The target was a DUF2726 domain-containing protein from the Vibrio harveyi group: MATKTERRFYSVLQELIPDEYVIHSQVSLMALVQPTNFKDNSRTWAKRMDYVITDRDTKVLAVIELDDSSHRQKKRQERDIYVNNALNGHHPLLRFEARNSYDKTHIATVLERDTIIKCRGLESVLQYS

The starting binder was a nanobody (VHH) of 116 residues: QVQLQESGGGLVQAGGSLRLSCAASGNTISDFKVGWYRQAPGKEREFVAGINKGGTFYADSVKGRFTISRDNAKNTVYLQMNSLKPEDTAVYYCAAFLSHILPDYWGQGTQVTVSS

Predicted starting complex, target first:
Amino acid sequence: MATKTERRFYSVLQELIPDEYVIHSQVSLMALVQPTNFKDNSRTWAKRMDYVITDRDTKVLAVIELDDSSHRQKKRQERDIYVNNALNGHHPLLRFEARNSYDKTHIATVLERDTIIKCRGLESVLQYS
Amino acid sequence: QVQLQESGGGLVQAGGSLRLSCAASGNTISDFKVGWYRQAPGKEREFVAGINKGGTFYADSVKGRFTISRDNAKNTVYLQMNSLKPEDTAVYYCAAFLSHILPDYWGQGTQVTVSS
């Protein structure tokens, strides 16, 4: 079940992401990695990614993790490095902090900087809120 | 298109053994990554064991007790569960993954109940 901060982040993505893209949630990391390009282990098999954005033909354009305040712990940092290595060279991975409210301009800037995704303009986003 | 069907679940006393099967139809699964997952009541689904071309993988809680294997001629993946404990009680699911394809494929699950 999605948390309140996760549902709020999803709503922001719906506002920013035009209809030619599809937003998927809770996507298995095993669906995203190549069998010959990474070291499989139990962590890869257990990991689900918070969001994945694709085109209408399911081509992966962005993988998104929503990190909470415990992200700075060593155990979580080691897990993050592992996920980063599994996706490296295959899909853009974007990390955002979980919050009660989100800076839509910042999220759009990161998406357009690090992926080929083109977000809606802020005035059109405000029309949906 | 792959359909997965788990079987082999049931009631067993602690210390006992069960063998689960994940039979695939609709396509061959030899190129797929196949995993077993389990979900106990009130808990999140967790990884148990996985198999791909490169080898086998196990959650720490089952290492040394569970063995995953594959029979490509029968298009089936097995989970041999030995030295079963009450905390192994769960619905067990198999799932098949081919990188670059969404969504993944899941079976309907088979119940395993380990009594003390």
């Amino acid at each position: 079940m999605a948390t309140k901060t996760e549902r709020r982040f999803y709503s922001v993505l719906q506002e920013l992401i035009p209809d030619e893209y599809v937003i998927h949630s809770q996507v298995s990391l095993m669906a995203l990695v190549q069998p010959t390009n990474f070291k499989d282990n139990s962590r890869t098999w257990a990991k689900r990614m918070d969001y994945v954005i694709t085109d209408r033909d399911t081509k992966v354009l962005a993988v998104i993790e929503l990190d909470d305040s415990s992200h700075r712990q060593k155990k979580r940092q080691e897990r993050d490095i592992y996920v980063n290595n599994a996706l490296n060279g295959h899909h853009p991975l974007l990390r955002f902090e979980a919050r009660n409210s989100y800076d839509k301009t910042h999220i759009a800037t990161v998406l357009e900087r690090d992926t080929i995704i083109k977000c809606r303009g802020l005035e059109s986003v405000l029309q949906y809120s | 298109q792959v359909q997965l069907q788990e079987s082999g679940g049931g009631l067993v006393q602690a210390g006992g053994s069960l063998r689960l099967s994940c039979a695939a139809s609709g396509n061959t699964i030899s190129d797929f990554k196949v995993g077993w997952y389990r979900q106990a009541p009130g808990k999140e689904r967790e990884f148990v064991a996985g198999i791909n071309k490169g080898g086998t993988f196990y959650a720490d809680s089952v290492k040394g007790r569970f063995t995953i294997s594959r029979d490509n001629a029968k298009n089936t993946v097995y989970l041999q569960m030995n030295s079963l404990k009450p905390e192994d009680t769960a619905v067990y699911y198999c799932a098949a993954f081919l990188s670059h394809i969404l969504p993944d494929y899941w079976g309907q699950g088979t119940q395993v109940t380990v009594s003390s």

The site on the target comprised helical residues, including Met30, Ala31, Leu32, Asn41 and Trp45, the strand residues His24, Val52 and Thr54, and loop residues such as Ser28, Gln34, Phe38 and Arg48. Numbering is sequential along each chain and follows no antibody scheme. All structures were modelled, and all binding effects were computed from them rather than measured.

Trial 1 applied G35D/S99N/D104E to CDR1 and CDR3 of the starting design, which had no reliable pose from which to read contacts. The replacements left it a weaker predicted binder. The variant could not be placed reliably either, so no structural explanation was available, and the starting sequence remained the working design.

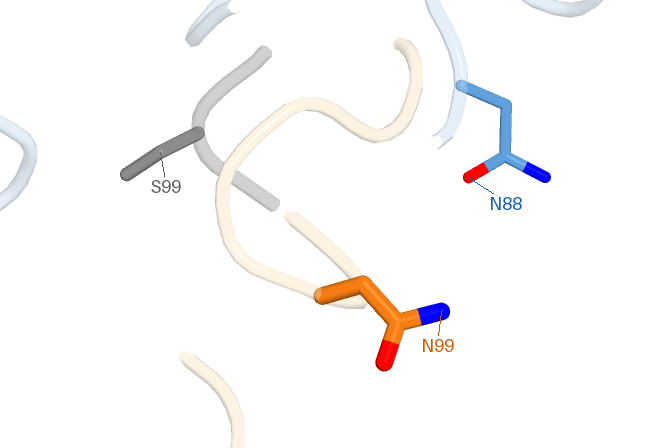
S99N near target Asn88, with the earlier binder laid onto the variant's pose (old side chain gray, new orange, target blue). In every panel, a dashed line is a polar contact in that particular model; the text counts only contacts that most of the models share.

Trial 2 introduced K33A/N52R/D104E, one replacement in each CDR, again at positions without assignable contacts. With these in place, the binder was predicted to bind far better, and it became the working design. In the now defined pose, binder Ala33 lay against target Trp45, and Arg52 formed a salt bridge with target Asp40. Binder Glu104 paired with target Arg48, touched Ser28 and hydrogen-bonded to its backbone. A small side chain beside the indole and two complementary charge pairs plausibly suited the site, although no replacement was tested alone.

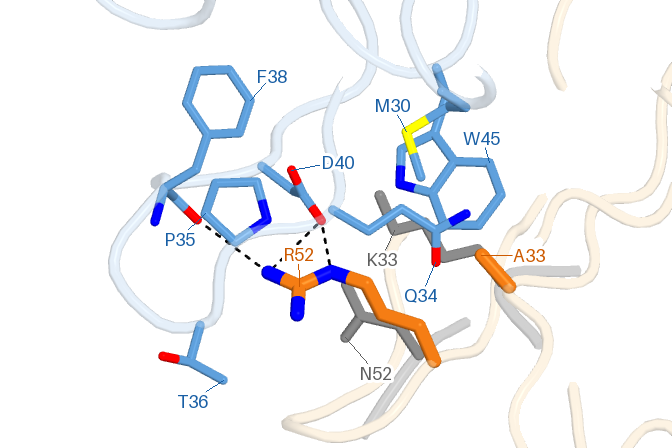
K33A/N52R among target residues including Gln34, Phe38, Asp40 and Trp45.

Trial 3 made L98D/I101T/L102I in CDR3. Binder Leu98 had grazed target Gln34, and Ile101 target Ala31 and Thr58, while Leu102 had packed against target His24 and Val27, its backbone hydrogen-bonded to Thr58. Predicted binding was impaired, and the variant was set aside. The pose shifted: Asp98 formed a salt bridge with target Arg79, Thr101 met target Lys47, and Ile102 met target Arg43, Glu78 and Arg79. The more polar loop may have fitted the original surface less well.

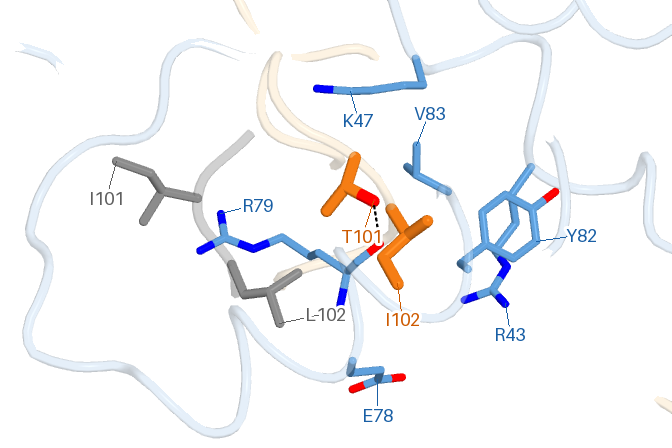
I101T/L102I near target Arg43, Lys47, Glu78 and Arg79, with the earlier binder laid onto the variant's pose.

Trial 4 tested G35R alone, at a CDR1 glycine in marginal contact with target Trp45. It left the nanobody a far weaker predicted binder, without a dependable pose, and was not kept. There was probably no room for a long, charged side chain so close to the indole.

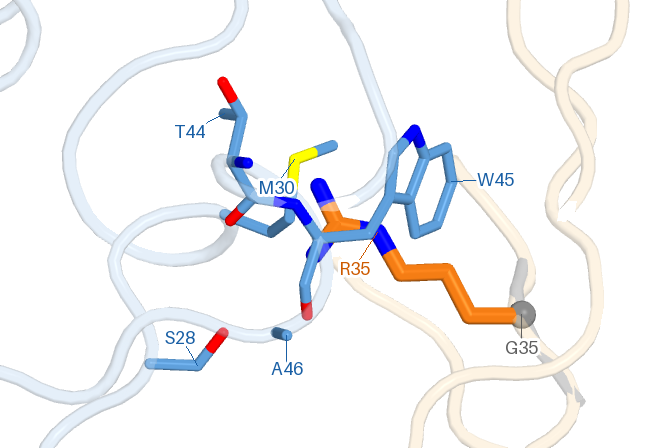
G35R laid onto the earlier pose, near target Ser28, Met30 and Trp45.

Trial 5 combined I51F/F97Y/H100V. Ile51 in CDR2 had skimmed target Trp45. In CDR3, Phe97 had packed against target Ser28, Met30, Ala31 and Trp45, with a backbone hydrogen bond to Gln34. His100 had rested on target His90 and His91, hydrogen-bonding to His91 and the Leu32 backbone. With the three replacements, the binder was expected to bind far worse, and they were dropped. No reliable pose remained. Valine cannot make histidine's side-chain hydrogen bonds, but either enlarged residue could also have interfered.

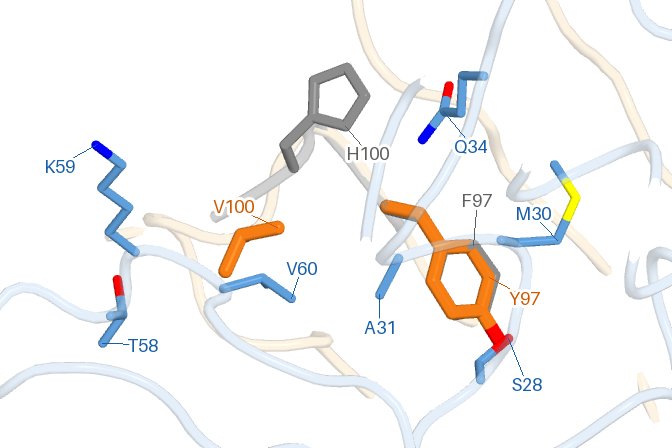
F97Y/H100V laid onto the earlier pose, with target residues including Met30, Ala31, Gln34 and Thr58.

Trial 6 made P103L at a CDR3 proline with no consistent target contact. Modelled binding was improved, and the replacement entered the working design. Leu103 only brushed target Ala31, but binder His100 gained a backbone-to-backbone hydrogen bond with target Leu32 and packing against Leu32 and Val33. Binder Glu104 ceased to pack against target Ser28. The benefit was probably indirect: proline restricts the backbone, and removing it may have let the loop settle more closely.

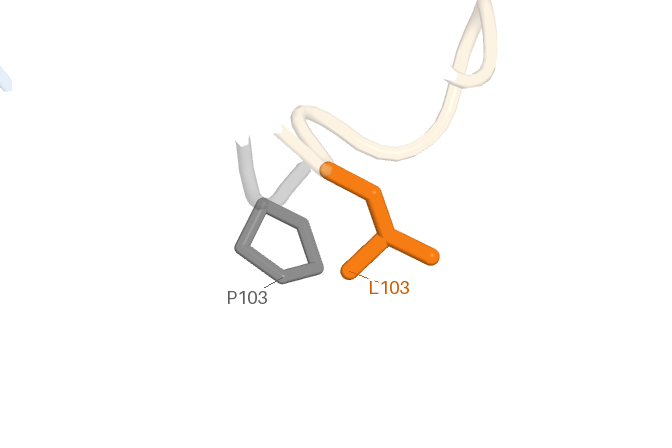
P103L, with no target residue near enough to be drawn.

Trial 7 introduced G35N/I51Q/F97K. Binder Gly35 and Ile51 had lain at the edge of target Trp45, and Phe97 had covered target Ser28, Met30 and Ala31. The set left a far weaker binder in the prediction and was discarded. The variant had no trustworthy pose. A charge on a largely nonpolar patch and crowding at position 35 were both plausible causes.

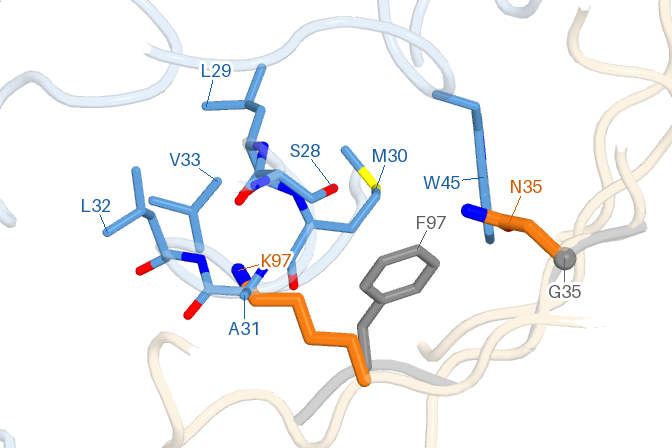
G35N/F97K laid onto the earlier pose, near target Ser28, Met30, Ala31 and Trp45.

Trial 8 tested G54S at a CDR2 glycine that made no persistent contact with the target. With serine in place, the binder was predicted to bind about as well, and the working design stood. Ser54 likewise found no lasting partner, suggesting that the position lay outside the interface proper.

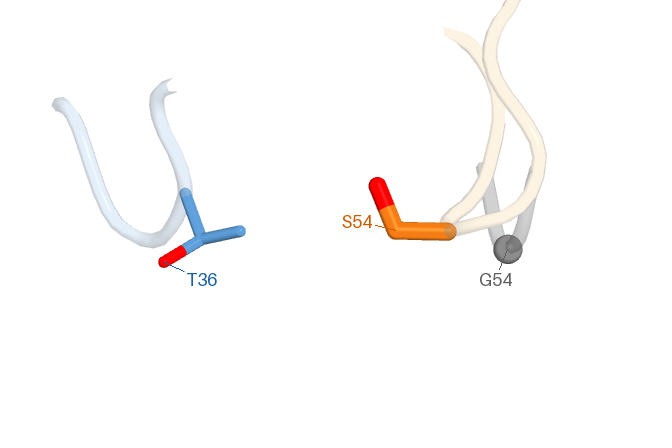
G54S beside target Thr36.

Trial 9 combined G55R/I101T/L102I. Gly55 in CDR2 had lacked a stable contact, and the Ile101 backbone had hydrogen-bonded to target Thr58. Leu102 had sat among target His24, Val27, Leu32, Val52, Thr54 and Val60, sharing a backbone hydrogen bond with Ala31. Predicted binding was improved, and all three replacements were carried forward. Arg55 packed against target Phe38, the backbones of Thr101 and Ile102 both bonded to that of target Ala31, and Ile102 contacted target His24, Val27, Val52, Thr54 and Thr58. Binder Arg52 lost a hydrogen bond to the target Pro35 backbone. The gain could have come from either loop. Because I101T/L102I had also appeared in trial 3, L98D became the likelier cause of that loss, although the backgrounds differed.

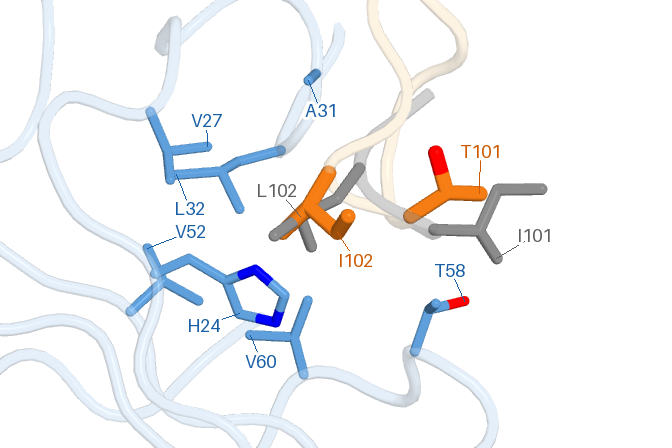
I101T/L102I among target residues including His24, Val27, Ala31, Val52 and Thr58.

Trial 10 made R55Y/L98V/S99L. Binder Arg55 had leaned on target Phe38, Leu98 had grazed target Met30 and Ala31, and Ser99 had touched target Val33 and Gln34, hydrogen-bonding to the latter. The changes left an about equally good predicted binder and were not adopted. Tyr55 held no regular contact, Val98 brushed target Ala31, and Leu99 kept the packing without the hydrogen bond. Neither lost interaction therefore seemed essential, unless the replacements offset one another.

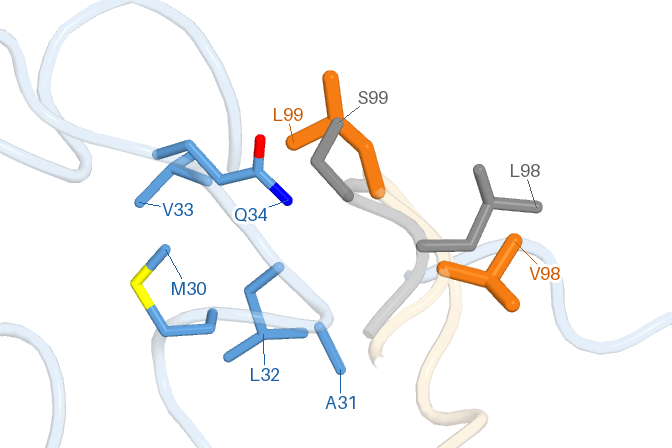
L98V/S99L alongside target Met30 through Gln34.

Trial 11 tested A33P, where the CDR1 alanine had rested against target Trp45. With proline in place, the binder was expected to bind worse, so alanine stayed. Pro33 contacted target Met30 and Trp45, binder Phe97 also reached Trp45, and Ser99 hydrogen-bonded to the target Met30 backbone. However, binder Tyr37 and Arg52 lost their packing against target Trp45 and Gln34, respectively. The rigid ring may have displaced contacts worth more than those it added.

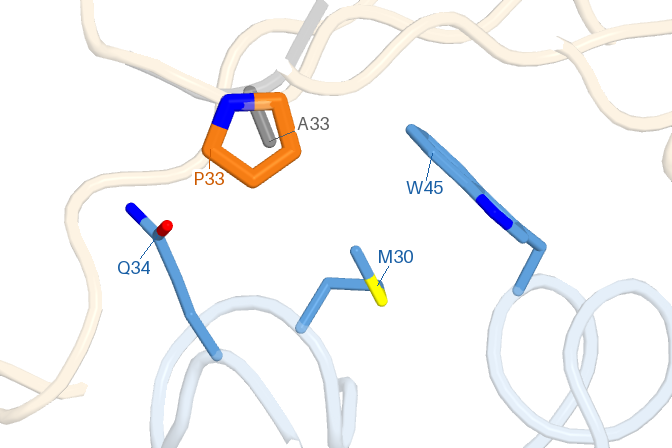
A33P near target Met30, Gln34 and Trp45.

Trial 12 introduced G50F/R52S/I102M. In CDR2, Gly50 had just reached target Trp45, and Arg52 had packed against and hydrogen-bonded to target Gln34. Ile102 had occupied the patch around target Val27 and Val52. Computed binding was severely impaired, and the set was rejected. Ser52 kept the hydrogen bond, and Met102 kept isoleucine's contacts while adding target Val60. Phe50 met target Met30, but binder Ala33 lost target Trp45 and framework Phe47 lost target Ser42. Bulk at position 50 may have wedged the surfaces apart, though this trial did not isolate it.

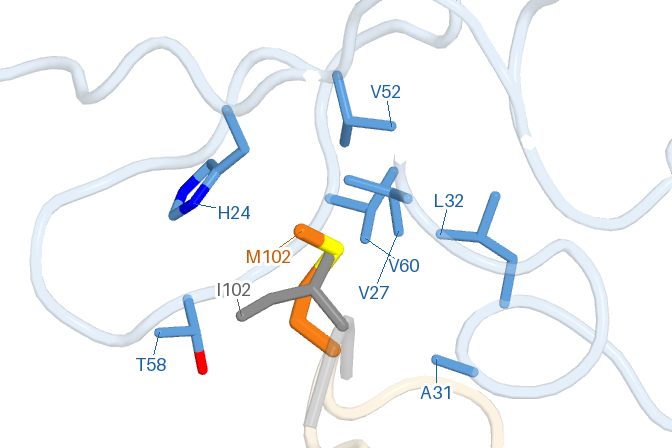
I102M among target residues including His24, Val27, Val52 and Val60.

Trial 13 made G50N alone, at the same glycine bordering target Trp45. It left the nanobody a weaker predicted binder, and glycine was retained. Asn50 made only glancing contact with target Met30 and Asn41, and binder Ala33 again came away from Trp45. Even a modest side chain apparently disturbed the fit around the indole.

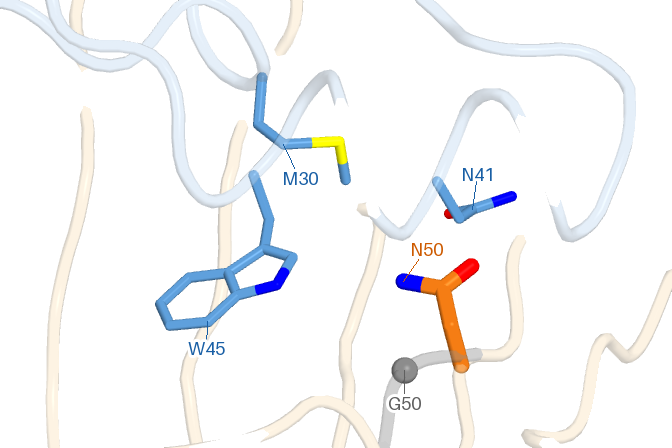
G50N near target Met30, Asn41 and Trp45.

Trial 14 tested G50W, again replacing the glycine that had lightly touched target Trp45. With tryptophan in place, the binder was modelled to bind far worse, and the working design was unchanged. Trp50 packed against target Met30, Gln34 and Pro35, while binder Ser99 and Glu104 gained hydrogen bonds to the target Val33 backbone and Ser28, respectively. Yet binder Ala33 and Tyr37 both lost their packing against target Trp45, and Phe57 lost target Asn41. All three replacements of Gly50 thus separated Ala33 from Trp45, and the variants with aromatic residues fared worst, consistent with a steric limit.

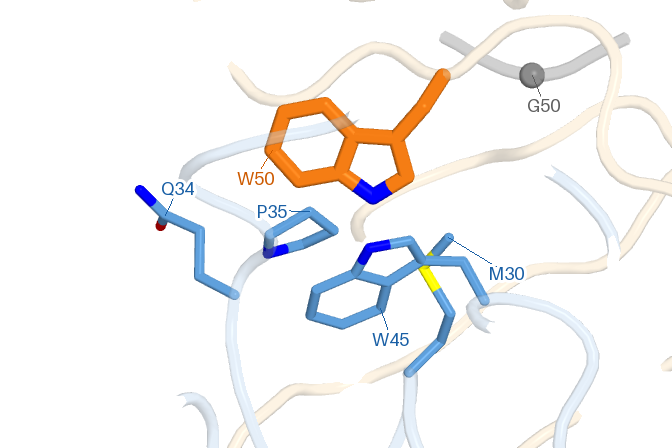
G50W near target Met30, Gln34, Pro35 and Trp45.

Trial 15 combined R52L/L98D/H100P. Binder Arg52 had engaged target Gln34, and Leu98 had skimmed target Met30 and Ala31. His100 had hydrogen-bonded to target His91 and the Ala31 and Leu32 backbones, and packed against Leu32, Val33 and His90. Predicted binding was impaired, and the variant was not kept. Leu52 lay against target Pro35 and Phe38, Asp98 grazed target Ala31, and Pro100 touched only target Gln34. Binder Lys53 and Arg55 gained contacts with target Pro35 and Phe38, and Phe57 moved from target Asn41 to Asp40. Proline lacks both an imidazole and a backbone NH, so loss of the His100 network was a likely contributor.

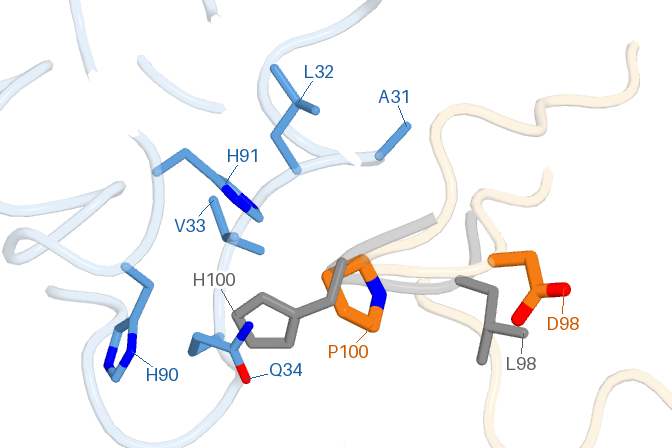
L98D/H100P near target Ala31 through Gln34, His90 and His91.

Trial 16 introduced I51Q/F97W/S99M. Binder Ile51 had brushed target Trp45, Phe97 had lain on target Ser28 and Met30, and Ser99 had contacted target Val33 and Gln34, with a hydrogen bond to Gln34. The replacements left a weaker binder by prediction and were dropped. Gln51 still brushed target Trp45, Trp97 added target Ala31, Trp45 and a hydrogen bond to Ser28, and Met99 kept only the packing. Binder Arg52 gained a salt bridge with target Asp40 and contact with Trp45, Phe57 exchanged target Asn41 for Asp40, and His100 lost target Val33. These mixed changes did not clearly explain the outcome.

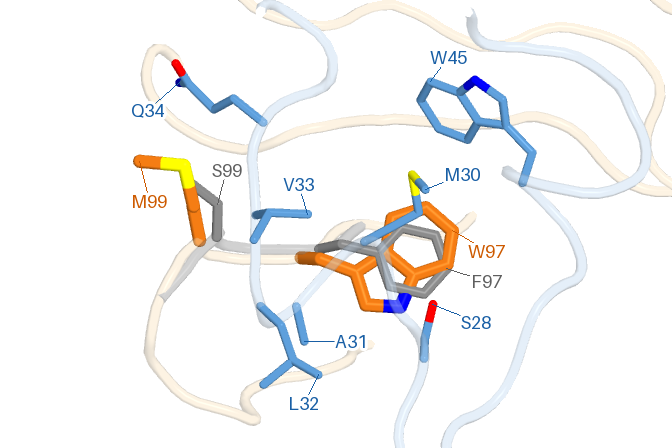
F97W/S99M among target residues including Ser28, Met30, Gln34 and Trp45.

The best design overall came from trial 9, carried K33A/N52R/G55R/I101T/L102I/P103L/D104E, and was predicted to bind far better than the start, with a confidently modelled interface. Its sequence was: QVQLQESGGGLVQAGGSLRLSCAASGNTISDFAVGWYRQAPGKEREFVAGIRKGRTFYADSVKGRFTISRDNAKNTVYLQMNSLKPEDTAVYYCAAFLSHTILEYWGQGTQVTVSS

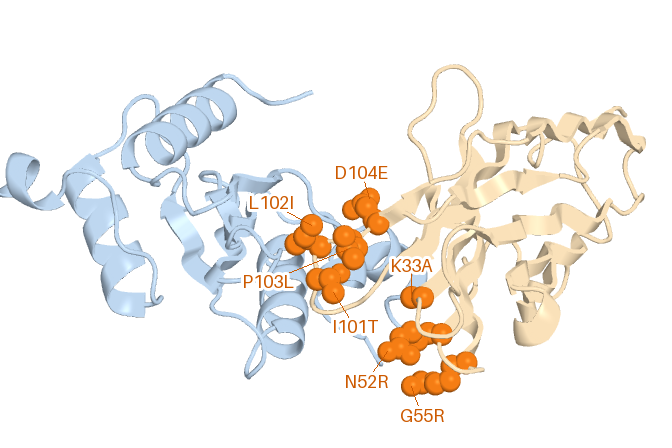
The whole final complex, with the target pale blue, the binder pale orange and side chains differing from the start as orange spheres.

Taken together, the predictions favored a binder that enclosed target Trp45 with Ala33 and the aromatic residues Tyr37, Phe47 and Phe57, while keeping glycine at positions 35 and 50. In CDR3 they favored Phe97 against target Ser28 and Met30, His100 bonded to target Leu32 and His91, a branched hydrophobic residue at 102 against target Val27 and Val52, leucine over proline at 103, and glutamate at 104 opposite target Arg48. Binder Arg52 and Arg55 added contacts with target Gln34 and Phe38, though neither was tested alone, and positions 54, 55, 98 and 99 tolerated some change. The predictions disfavored side chains at 35 or 50, proline at 33, and the combinations that put aspartate at 98 or replaced Phe97 or His100. New contacts did not appear to compensate for loosening the fit around target Trp45.